# Tuning an antibody Fv against cytochrome c oxidase subunit VIb

Target, cytochrome c oxidase subunit VIb from Pezizales: MGLFSSDKPAEPSTPQPPNRSQRALCWEARDLYFGCLDKNNIIDPLKNEEEALKACGKESKRYEKDCAASWVKYFKQRRVMEKKKEEMINDLKKENAEKL

Starting Fv, with VH and VL each numbered sequentially: VH: EVQLVESGGGLVQPGGSLRLSCAASGFTFSIYTMHWVRQAPGKGLEWVAYIFAQIGEKSYADSVKGRFTISADTSKNTAYLQMNSLRAEDTAVYYCARDEESDFDLDALAYWGQGTLVTVSS VL: DIQMTQSPSSLSASVGDRVTITCRASQSINNYLAWYQQKPGKAPKLLIYSASTLQSGVPSRFSGSGSGTDFTLTISSLQPEDFATYYCQQDETYPLTFGQGTKVEIK

A model of the two together, with the target as the first chain:
């Protein structure tokens, strides 16, 4: 199909979305970085940048290398939201147990 | 249930414009990749564009770059395809489709609308 | 761009026959391939993704195999409702590209 770009590389002024192999590398780097944050009890790397860099700097460098900047930010935001959701659920469980 | 409903197709002259809508329901629209795929009469399938609304990431087929714009309104769970400078070769049924998995994990199109016909003719 | 070439372009078969459709990519796409069924006047329906993973609700007579550049869709026992056009699609890289289609006619 003529609409599926030629064998030539796309022009530099038109960003290309990552291919599946590039996305897989990004996802792997993300999981290693977030695993490191978990081991060091760092929930929010956006609010704790210095601590996160000191404890998980190697993983952070790989994550930022293998992922586009917009995805780096997106997954950090998703992590914070998921951790806050877990805290809210645990707080509700404690409140229900205290009522008994 | 997941549903996608296209609208906005019709007859238009060469050089004209149309805006297609894809109304989505039954899922959180912004964290799935939404696509437009077209099929000219008697021809095969052709990918046109995608958007991942949560971060505003989008891409286009070369044949439509500079003429078509994909966008989304997350408050309405709706994706749009603004088509300008239409040509006869843009005549097709336009489908919107959703990726199988959230967060751009796959580009396998698990859910499709019924399509809307765009006819570009003098 | 990755070109997807299907074979054959069309075929006729009897109910109960084993049908095989092939798809070849112009370069390696690992296992990033999907198969769709499209009936006249309807939208395509996803059958298989990741080369061999059967989509939920799809009959087990459909199967997919292959990796790299050569892929196969198999219908183990053709049924009357399998009259349709079948498309392969790579999702290794953008732009997403489809094969030209294989029309299956039931005698």
């Amino acid at each position: 199909m003529g609409l599926f770009s030629s064998d030539k590389p796309a022009e530099p002024s038109t960003p290309q979305p990552p291919n599946r192999s590039q996305r897989a590398l990004c996802w792997e780097a993300r999981d290693l970085y977030f695993g490191c944050l978990d081991k060091n009890n760092i929930i929010d790397p956006l609010k704790n940048e210095e601590e996160a860099l000191k404890a998980c700097g190697k993983e952070s460098k790989r994550y930022e290398k293998d992922c586009a900047a917009s995805w780096v930010k997106y997954f950090k935001q998703r992590r914070v939201m998921e951790k806050k959701k877990e805290e809210m659920i645990n707080d509700l469980k404690k409140e229900n147990a205290e009522k008994l | 249930e997941v549903q996608l409903v296209e609208s906005g197709g019709g007859l238009v002259q060469p050089g004209g414009s149309l805006r297609l809508s894809c109304a989505a329901s039954g899922f959180t629209f912004s964290i799935y990749t939404m696509h437009w795929v077209r099929q000219a009469p008697g021809k095969g399938l052709e990918w046109v564009a995608y958007i991942f609304a949560q971060i505003g990431e989008k891409s286009y087929a070369d044949s439509v770059k500079g003429r078509f714009t994909i966008s989304a309104d997350t408050s309405k769970n709706t994706a749009y395809l603004q088509m300008n400078s239409l040509r006869a070769e843009d005549t097709a049924v336009y489908y919107c489709a959703r990726d199988e998995e959230s967060d751009f994990d796959l580009d396998a199109l698990a859910y499709w609308g019924q399509g809307t016909l765009v006819t570009v003719s003098s | 761009d990755i070109q997807m070439t299907q074979s054959p372009s069309s075929l006729s078969a009897s109910v109960g026959d084993r049908v095989t459709i092939t798809c070849r990519a112009s370069q390696s796409i690992n296992n990033y391939l999907a198969w769709y069924q499209q009936k006249p006047g309807k939208a395509p329906k996803l059958l298989i993704y990741s080369a061999s993973t059967l989509q939920s609700g799809v009959p087990s007579r459909f199967s997919g195999s292959g990796s790299g550049t050569d892929f196969t869709l198999t219908i183990s026992s053709l049924q009357p409702e399998d009259f349709a056009t079948y498309y392969c699609q790579q999702d290794e890289t953008y732009p997403l590209t489809f094969g030209q289609g294989t029309k299956v006619e039931i005698k």

All structures and binding effects here are computed estimates, untested by experiment.

## 1. VH 101 and 102

Are E to F at position 101 and S to E at position 102, both in VH CDR-H3, likely to make the binder stickier?

Result: Yes, likely stickier. Neither original residue holds a steady target contact, nor does F101. As the pose shifts, VH E102 forms a salt bridge with target R78, a charge pairing that may explain the gain. This variant becomes the parent sequence.

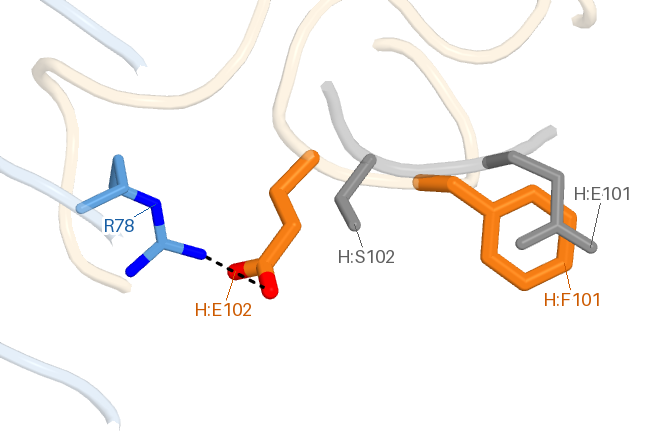
VH S102E and E101F near target R78, with old side chains gray, new ones orange and target residues blue. The close-ups each come from a single predicted structure, whose polar contacts are dashed; the discussion ignores those that don't recur across predictions.

## 2. VH 103, VL 91 and 94

Is this variant a predicted gain, loss or neutral: D to E at VH position 103, with D to E at position 91 and Y to I at position 94 in VL CDR-L3?

Result: A large loss. Both acids keep their salt bridges, VH 103 to target R78 and VL 91 to target R20, and VL I94 still meets target P17. But the longer VH E103 loses aspartate's hydrogen bond to target Y74 and its packing against Y74 and F75, suggesting that charge alone is insufficient.

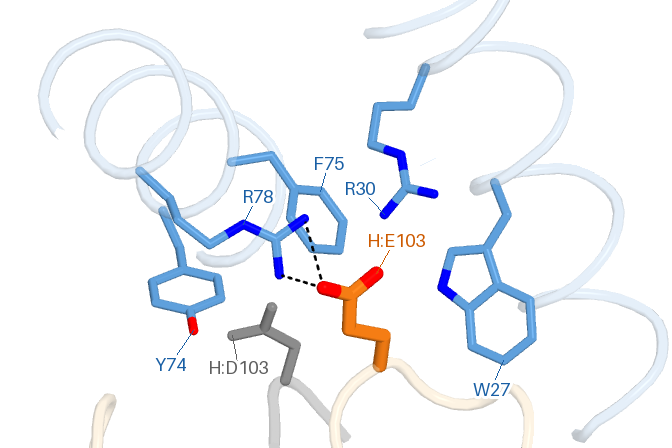
VH D103E with target Y74, F75 and R78.

## 3. VH 104, VL 91 and 93

With F to W at VH position 104, D to N at VL position 91 and T to V at VL position 93, would predicted binding get stronger?

Result: No, it would weaken. VH W104 reaches target P17 and P18 but loses a backbone hydrogen bond to R23, while VL V93 settles against target N19. Neutral VL N91 trades the salt bridge with target R20 for a backbone hydrogen bond, possibly outweighing the added packing.

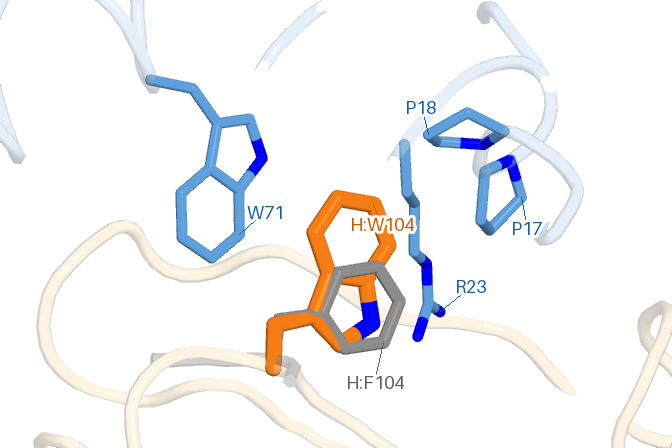
VH F104W with target P17, P18, R23 and W71.

## 4. VL 32, 93 and 94

Do Y to F at position 32 (CDR-L1), T to R at position 93 and Y to D at position 94, all in VL, leave modeled binding intact?

Result: No, they impair it severely. VL F32 still rests on target R20, and VL R93 packs against target N19. VL D94 only grazes target P17, where tyrosine lay against it; a small acid is probably a poor partner for proline's nonpolar ring.

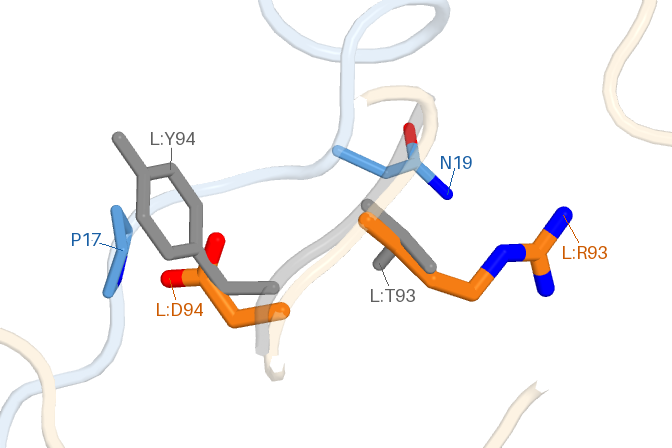
VL Y94D and T93R with target P17 and N19.

## 5. VL 32 and 94

Should the variant with Y to R at VL position 32 and Y to F at VL position 94 be tagged better, worse or tie?

Result: Worse, by prediction. The pose shifts, with VL F94 still covering target P17. VL R32 keeps contact with target R20 but brings two positive charges together, a plausible penalty.

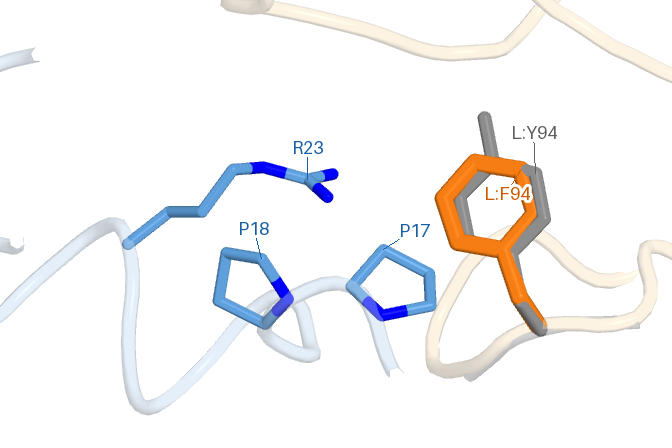
VL Y94F with target P17, P18 and R23, the old binder overlaid on the new pose.

## 6. VH 59 and 103

How would you describe the binding impact of S to K at VH position 59 (CDR-H2) and D to G at VH position 103?

Result: Strongly negative, most likely. No reliable pose emerges, so the new contacts are unknown. Glycine cannot supply aspartate's side-chain bonds to target Y74 and R78, and lysine may crowd target P17 where serine fits.

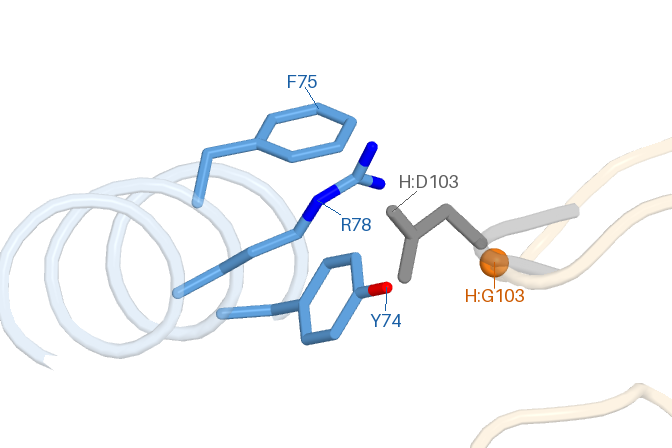
VH D103G with target Y74, F75 and R78.

## 7. VH 52 and 103, VL 91

Are F to Y at VH position 52 (CDR-H2), D to S at VH position 103 and D to Y at VL position 91 likely to make the binder stickier?

Result: No, likely far less sticky. The binder cannot be placed with confidence. The substitutions remove acids paired with target R78 and R20 and add a hydroxyl to the ring that meets target W71 and Y74; any could contribute.

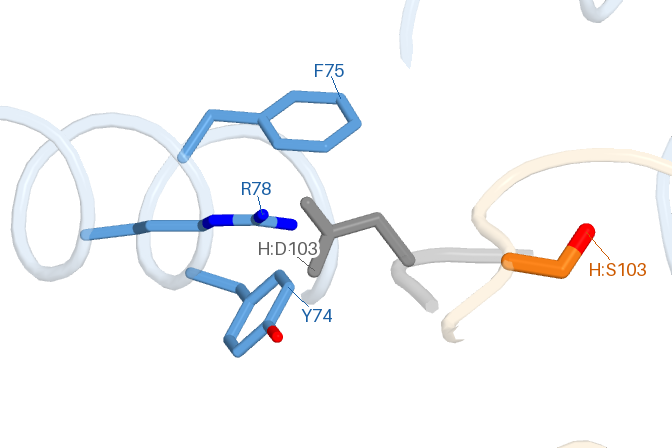
VH D103S with target Y74, F75 and R78.

## 8. VH 57 and 106, VL 94

Would you label E to S at VH position 57, L to A at VH position 106 and Y to D at VL position 94 a gain, loss or neutral?

Result: A large predicted loss. In CDR-H2, the shorter S57 gives up a hydrogen bond and packing with target W71, and VL D94 again only skims target P17. VH 106 brushes target R20 either way. New hydrogen bonds to target R20 and S21 apparently cannot compensate.

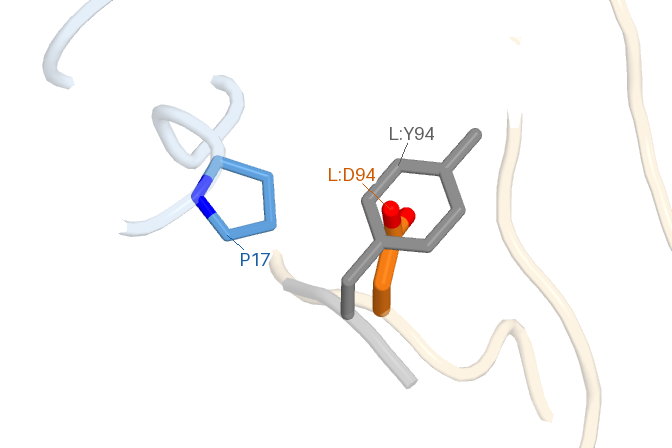
VL Y94D with target P17.

## 9. VL 32, 91 and 92

If VL carried Y to F at position 32, D to N at position 91 and E to D at position 92, would modeled binding strengthen?

Result: No, it would weaken instead. VL F32 and D92 preserve their contacts with target R20, the latter between backbones. VL N91 again forfeits the salt bridge. Binding is predicted to fall despite extra backbone hydrogen bonds from CDR-H3, suggesting that R20 prefers a charged partner.

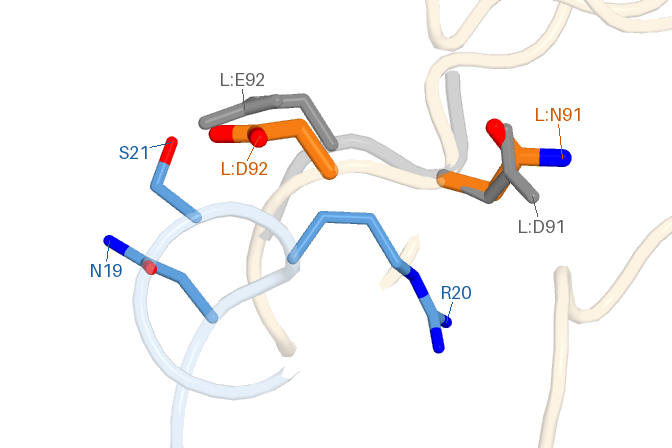
VL E92D and D91N with target N19, R20 and S21.

## 10. VH 52 and 104, VL 32

Do F to I at VH position 52, F to L at VH position 104 and Y to Q at VL position 32 leave predicted binding intact?

Result: No, they greatly impair it. The model finds no dependable pose. The departing rings lie against target W71, Y74, R23 and R20, whose flat groups may favor aromatic partners.

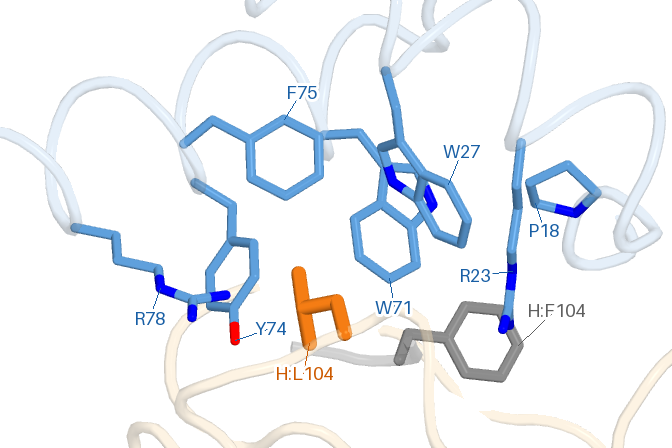
VH F104L with target R23, W71 and neighboring residues.

## 11. VH 102, VL 32 and 94

Better, worse or tie: how do E to F at VH position 102, Y to F at VL position 32 and Y to L at VL position 94 compare with the parent sequence?

Result: Far worse, by prediction. The pose is too uncertain to read. Removing the acid paired with target R78 and the ring over target P17 could both matter.

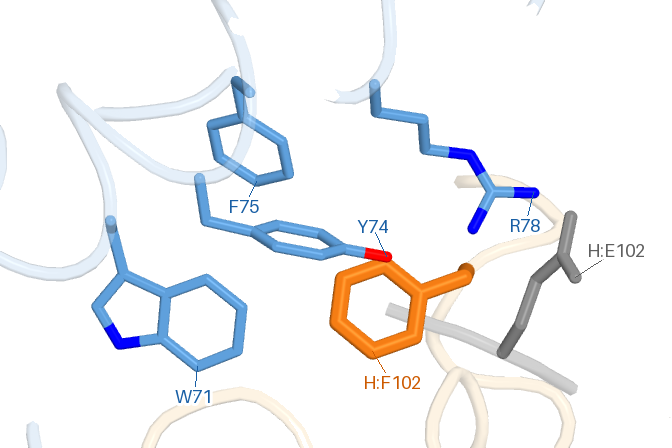
VH E102F with target W71, Y74, F75 and R78.

## 12. VH 52 and 59

What impact on binding would you expect from F to G at VH position 52 and S to D at VH position 59?

Result: Very negative, most likely. VH D59 still meets target P17, but glycine abandons the packing against target W71 and Y74, probably the main cost. VH F104 also exchanges its packing on target R23 for Y74.

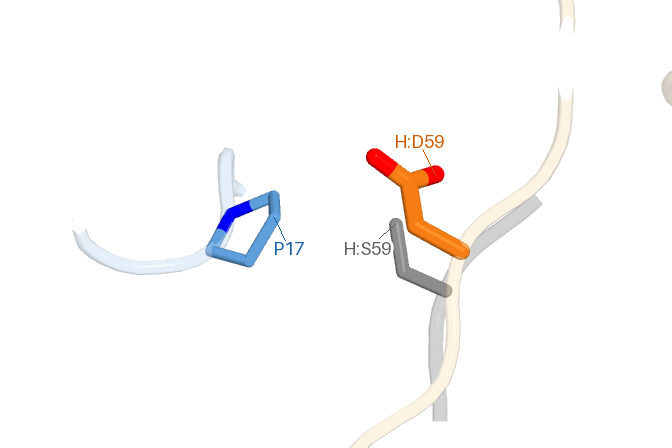
VH S59D with target P17.

## 13. VH 54 and 110, VL 94

Are Q to A at VH position 54, A to G at VH position 110 and Y to W at VL position 94 likely to make the binder stickier?

Result: Yes, likely stickier. VH A54 retains contact with target Y74, and VH 110 has no steady contact either way. VL W94 keeps the packing on target P17 and adds a hydrogen bond to the P18 backbone, a plausible but unisolated source of the gain. This variant becomes the parent sequence.

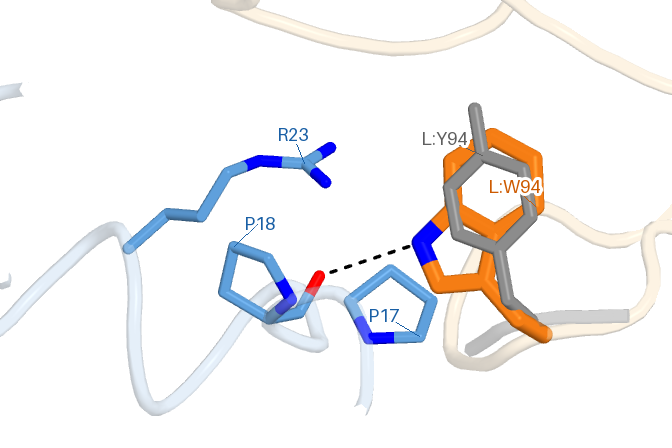
VL Y94W with target P17, P18 and R23.

## 14. VH 58, VL 30

Is the variant with K to T at VH position 58 and N to Y at VL position 30 a predicted gain, loss or neutral?

Result: Neutral. Neither original residue steadily engages the target, and VH T58 stays clear too. VL Y30 merely brushes target S21, which gains a hydrogen bond from VL E92. The parent sequence stays.

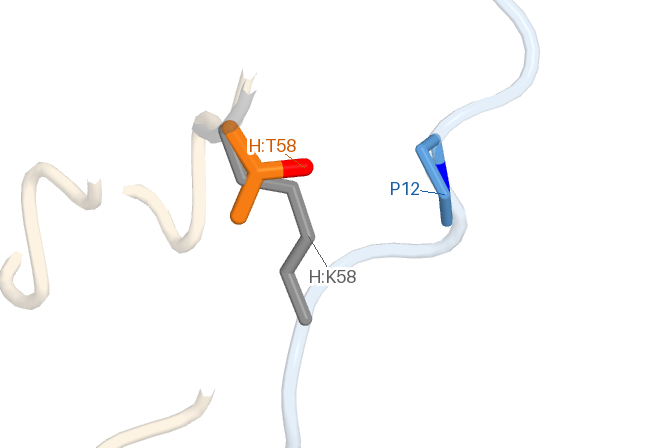
VH K58T with target P12, the old binder overlaid on the new pose.

## 15. VH 31 and 104

If VH carried I to L at position 31 (CDR-H1) and F to L at position 104, would predicted binding get stronger?

Result: No, it would weaken sharply. VH L31 keeps target R78 but loses Y74, while VH L104 keeps target R23 and W71 but loses P18. Despite an added backbone hydrogen bond to target R20, shape seems to matter beyond hydrophobicity.

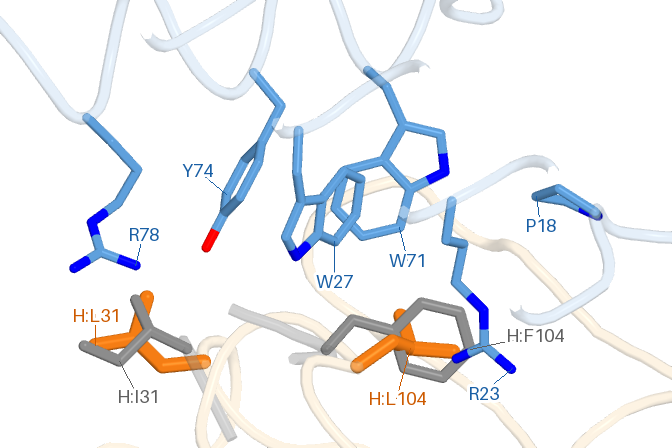
VH F104L and I31L with target P18, R23, W71, Y74 and R78.

## 16. VH 105, VL 30 and 96

Do D to G at VH position 105, N to Y at VL position 30 and L to Y at VL position 96 leave modeled binding intact?

Result: No, they impair it. VH G105 gains a backbone hydrogen bond to target R20, and the tyrosines only graze target S21 and R20. Target R23 loses its bonds to VH F104 and D107 and pairs with VH E57 instead, a rearrangement that may be costly.

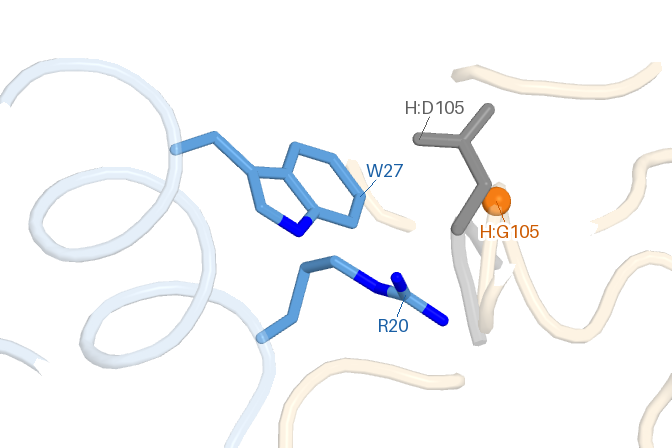
VH D105G with target R20 and W27.

## 17. VH 31, 102 and 104

Which tag fits I to P at position 31, E to D at position 102 and F to R at position 104, all in VH: better, worse or tie?

Result: Predicted far worse. VH P31 lets go of target Y74 and R78. VH E102 now only grazes R78, as does D102. VH R104 loses target P18 and the backbone bond to R23, and probably repels that arginine.

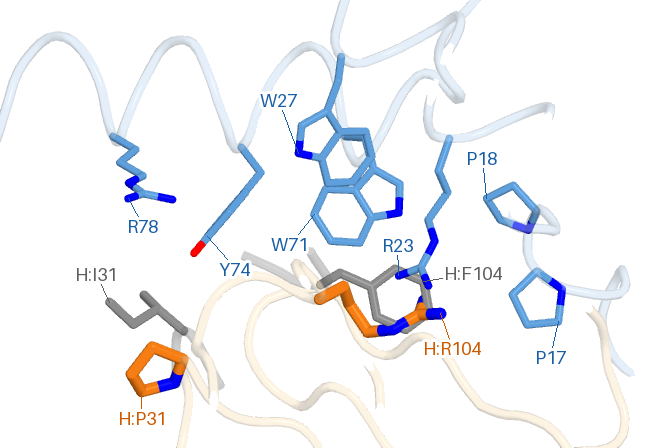
VH F104R and I31P with target P18, R23, W71, Y74 and R78.

## 18. VH 31, VL 94

How would you describe the binding impact of I to W at VH position 31 and W to M at VL position 94?

Result: Negative, most likely. VH W31 keeps target R78 but exchanges Y74 for M81. VL M94 still meets target P17 but lacks tryptophan's ring NH and loses the hydrogen bond to P18. Either change could be responsible.

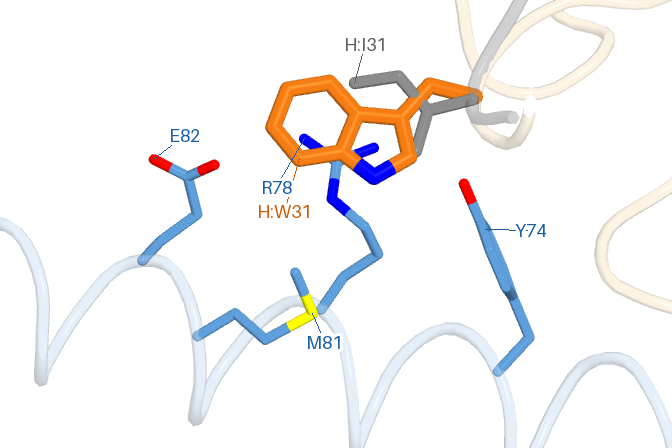
VH I31W with target Y74, R78, M81 and E82.

## The final design and what the target wants

Variant 13 is the best overall, with a confident modeled interface and predicted binding far better than the start. It carries VH Q54A, E101F, S102E and A110G, plus VL Y94W.

Final sequence: VH: EVQLVESGGGLVQPGGSLRLSCAASGFTFSIYTMHWVRQAPGKGLEWVAYIFAAIGEKSYADSVKGRFTISADTSKNTAYLQMNSLRAEDTAVYYCARDEFEDFDLDALGYWGQGTLVTVSS VL: DIQMTQSPSSLSASVGDRVTITCRASQSINNYLAWYQQKPGKAPKLLIYSASTLQSGVPSRFSGSGSGTDFTLTISSLQPEDFATYYCQQDETWPLTFGQGTKVEIK

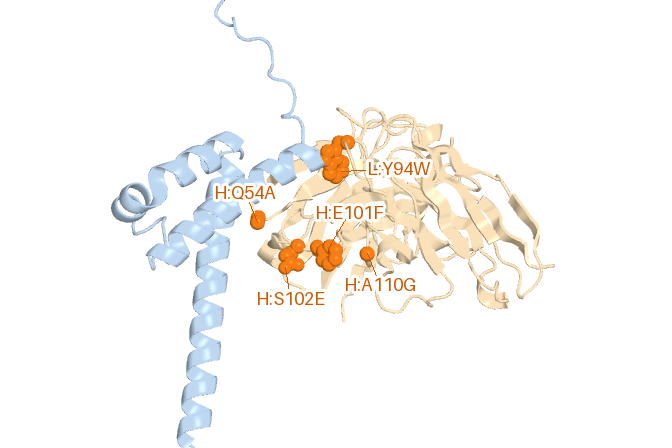
The final complex, with the target pale blue, the binder pale orange and side chains that differ from the start as orange spheres.

Because substitutions come in groups, each position's preference is an inference. The predictions favor acids facing the target's helical arginines: VL D91 for R20, VH D107 for R23 and VH D103 for R78, where aspartate also reaches Y74. They favor nonpolar packing around target W71 and Y74, from phenylalanines at VH 52 and 104 and isoleucines at VH 31 and 55, with VH E57 hydrogen bonding to W71. Along the target's loop, they favor VL W94 covering P17 and bonding to P18, and they support keeping VL Y32 against R20.

They disfavor neutralizing those acids, lengthening VH D103, removing the aromatic rings, putting an acid at VL 94, and placing arginine beside target R20 or R23.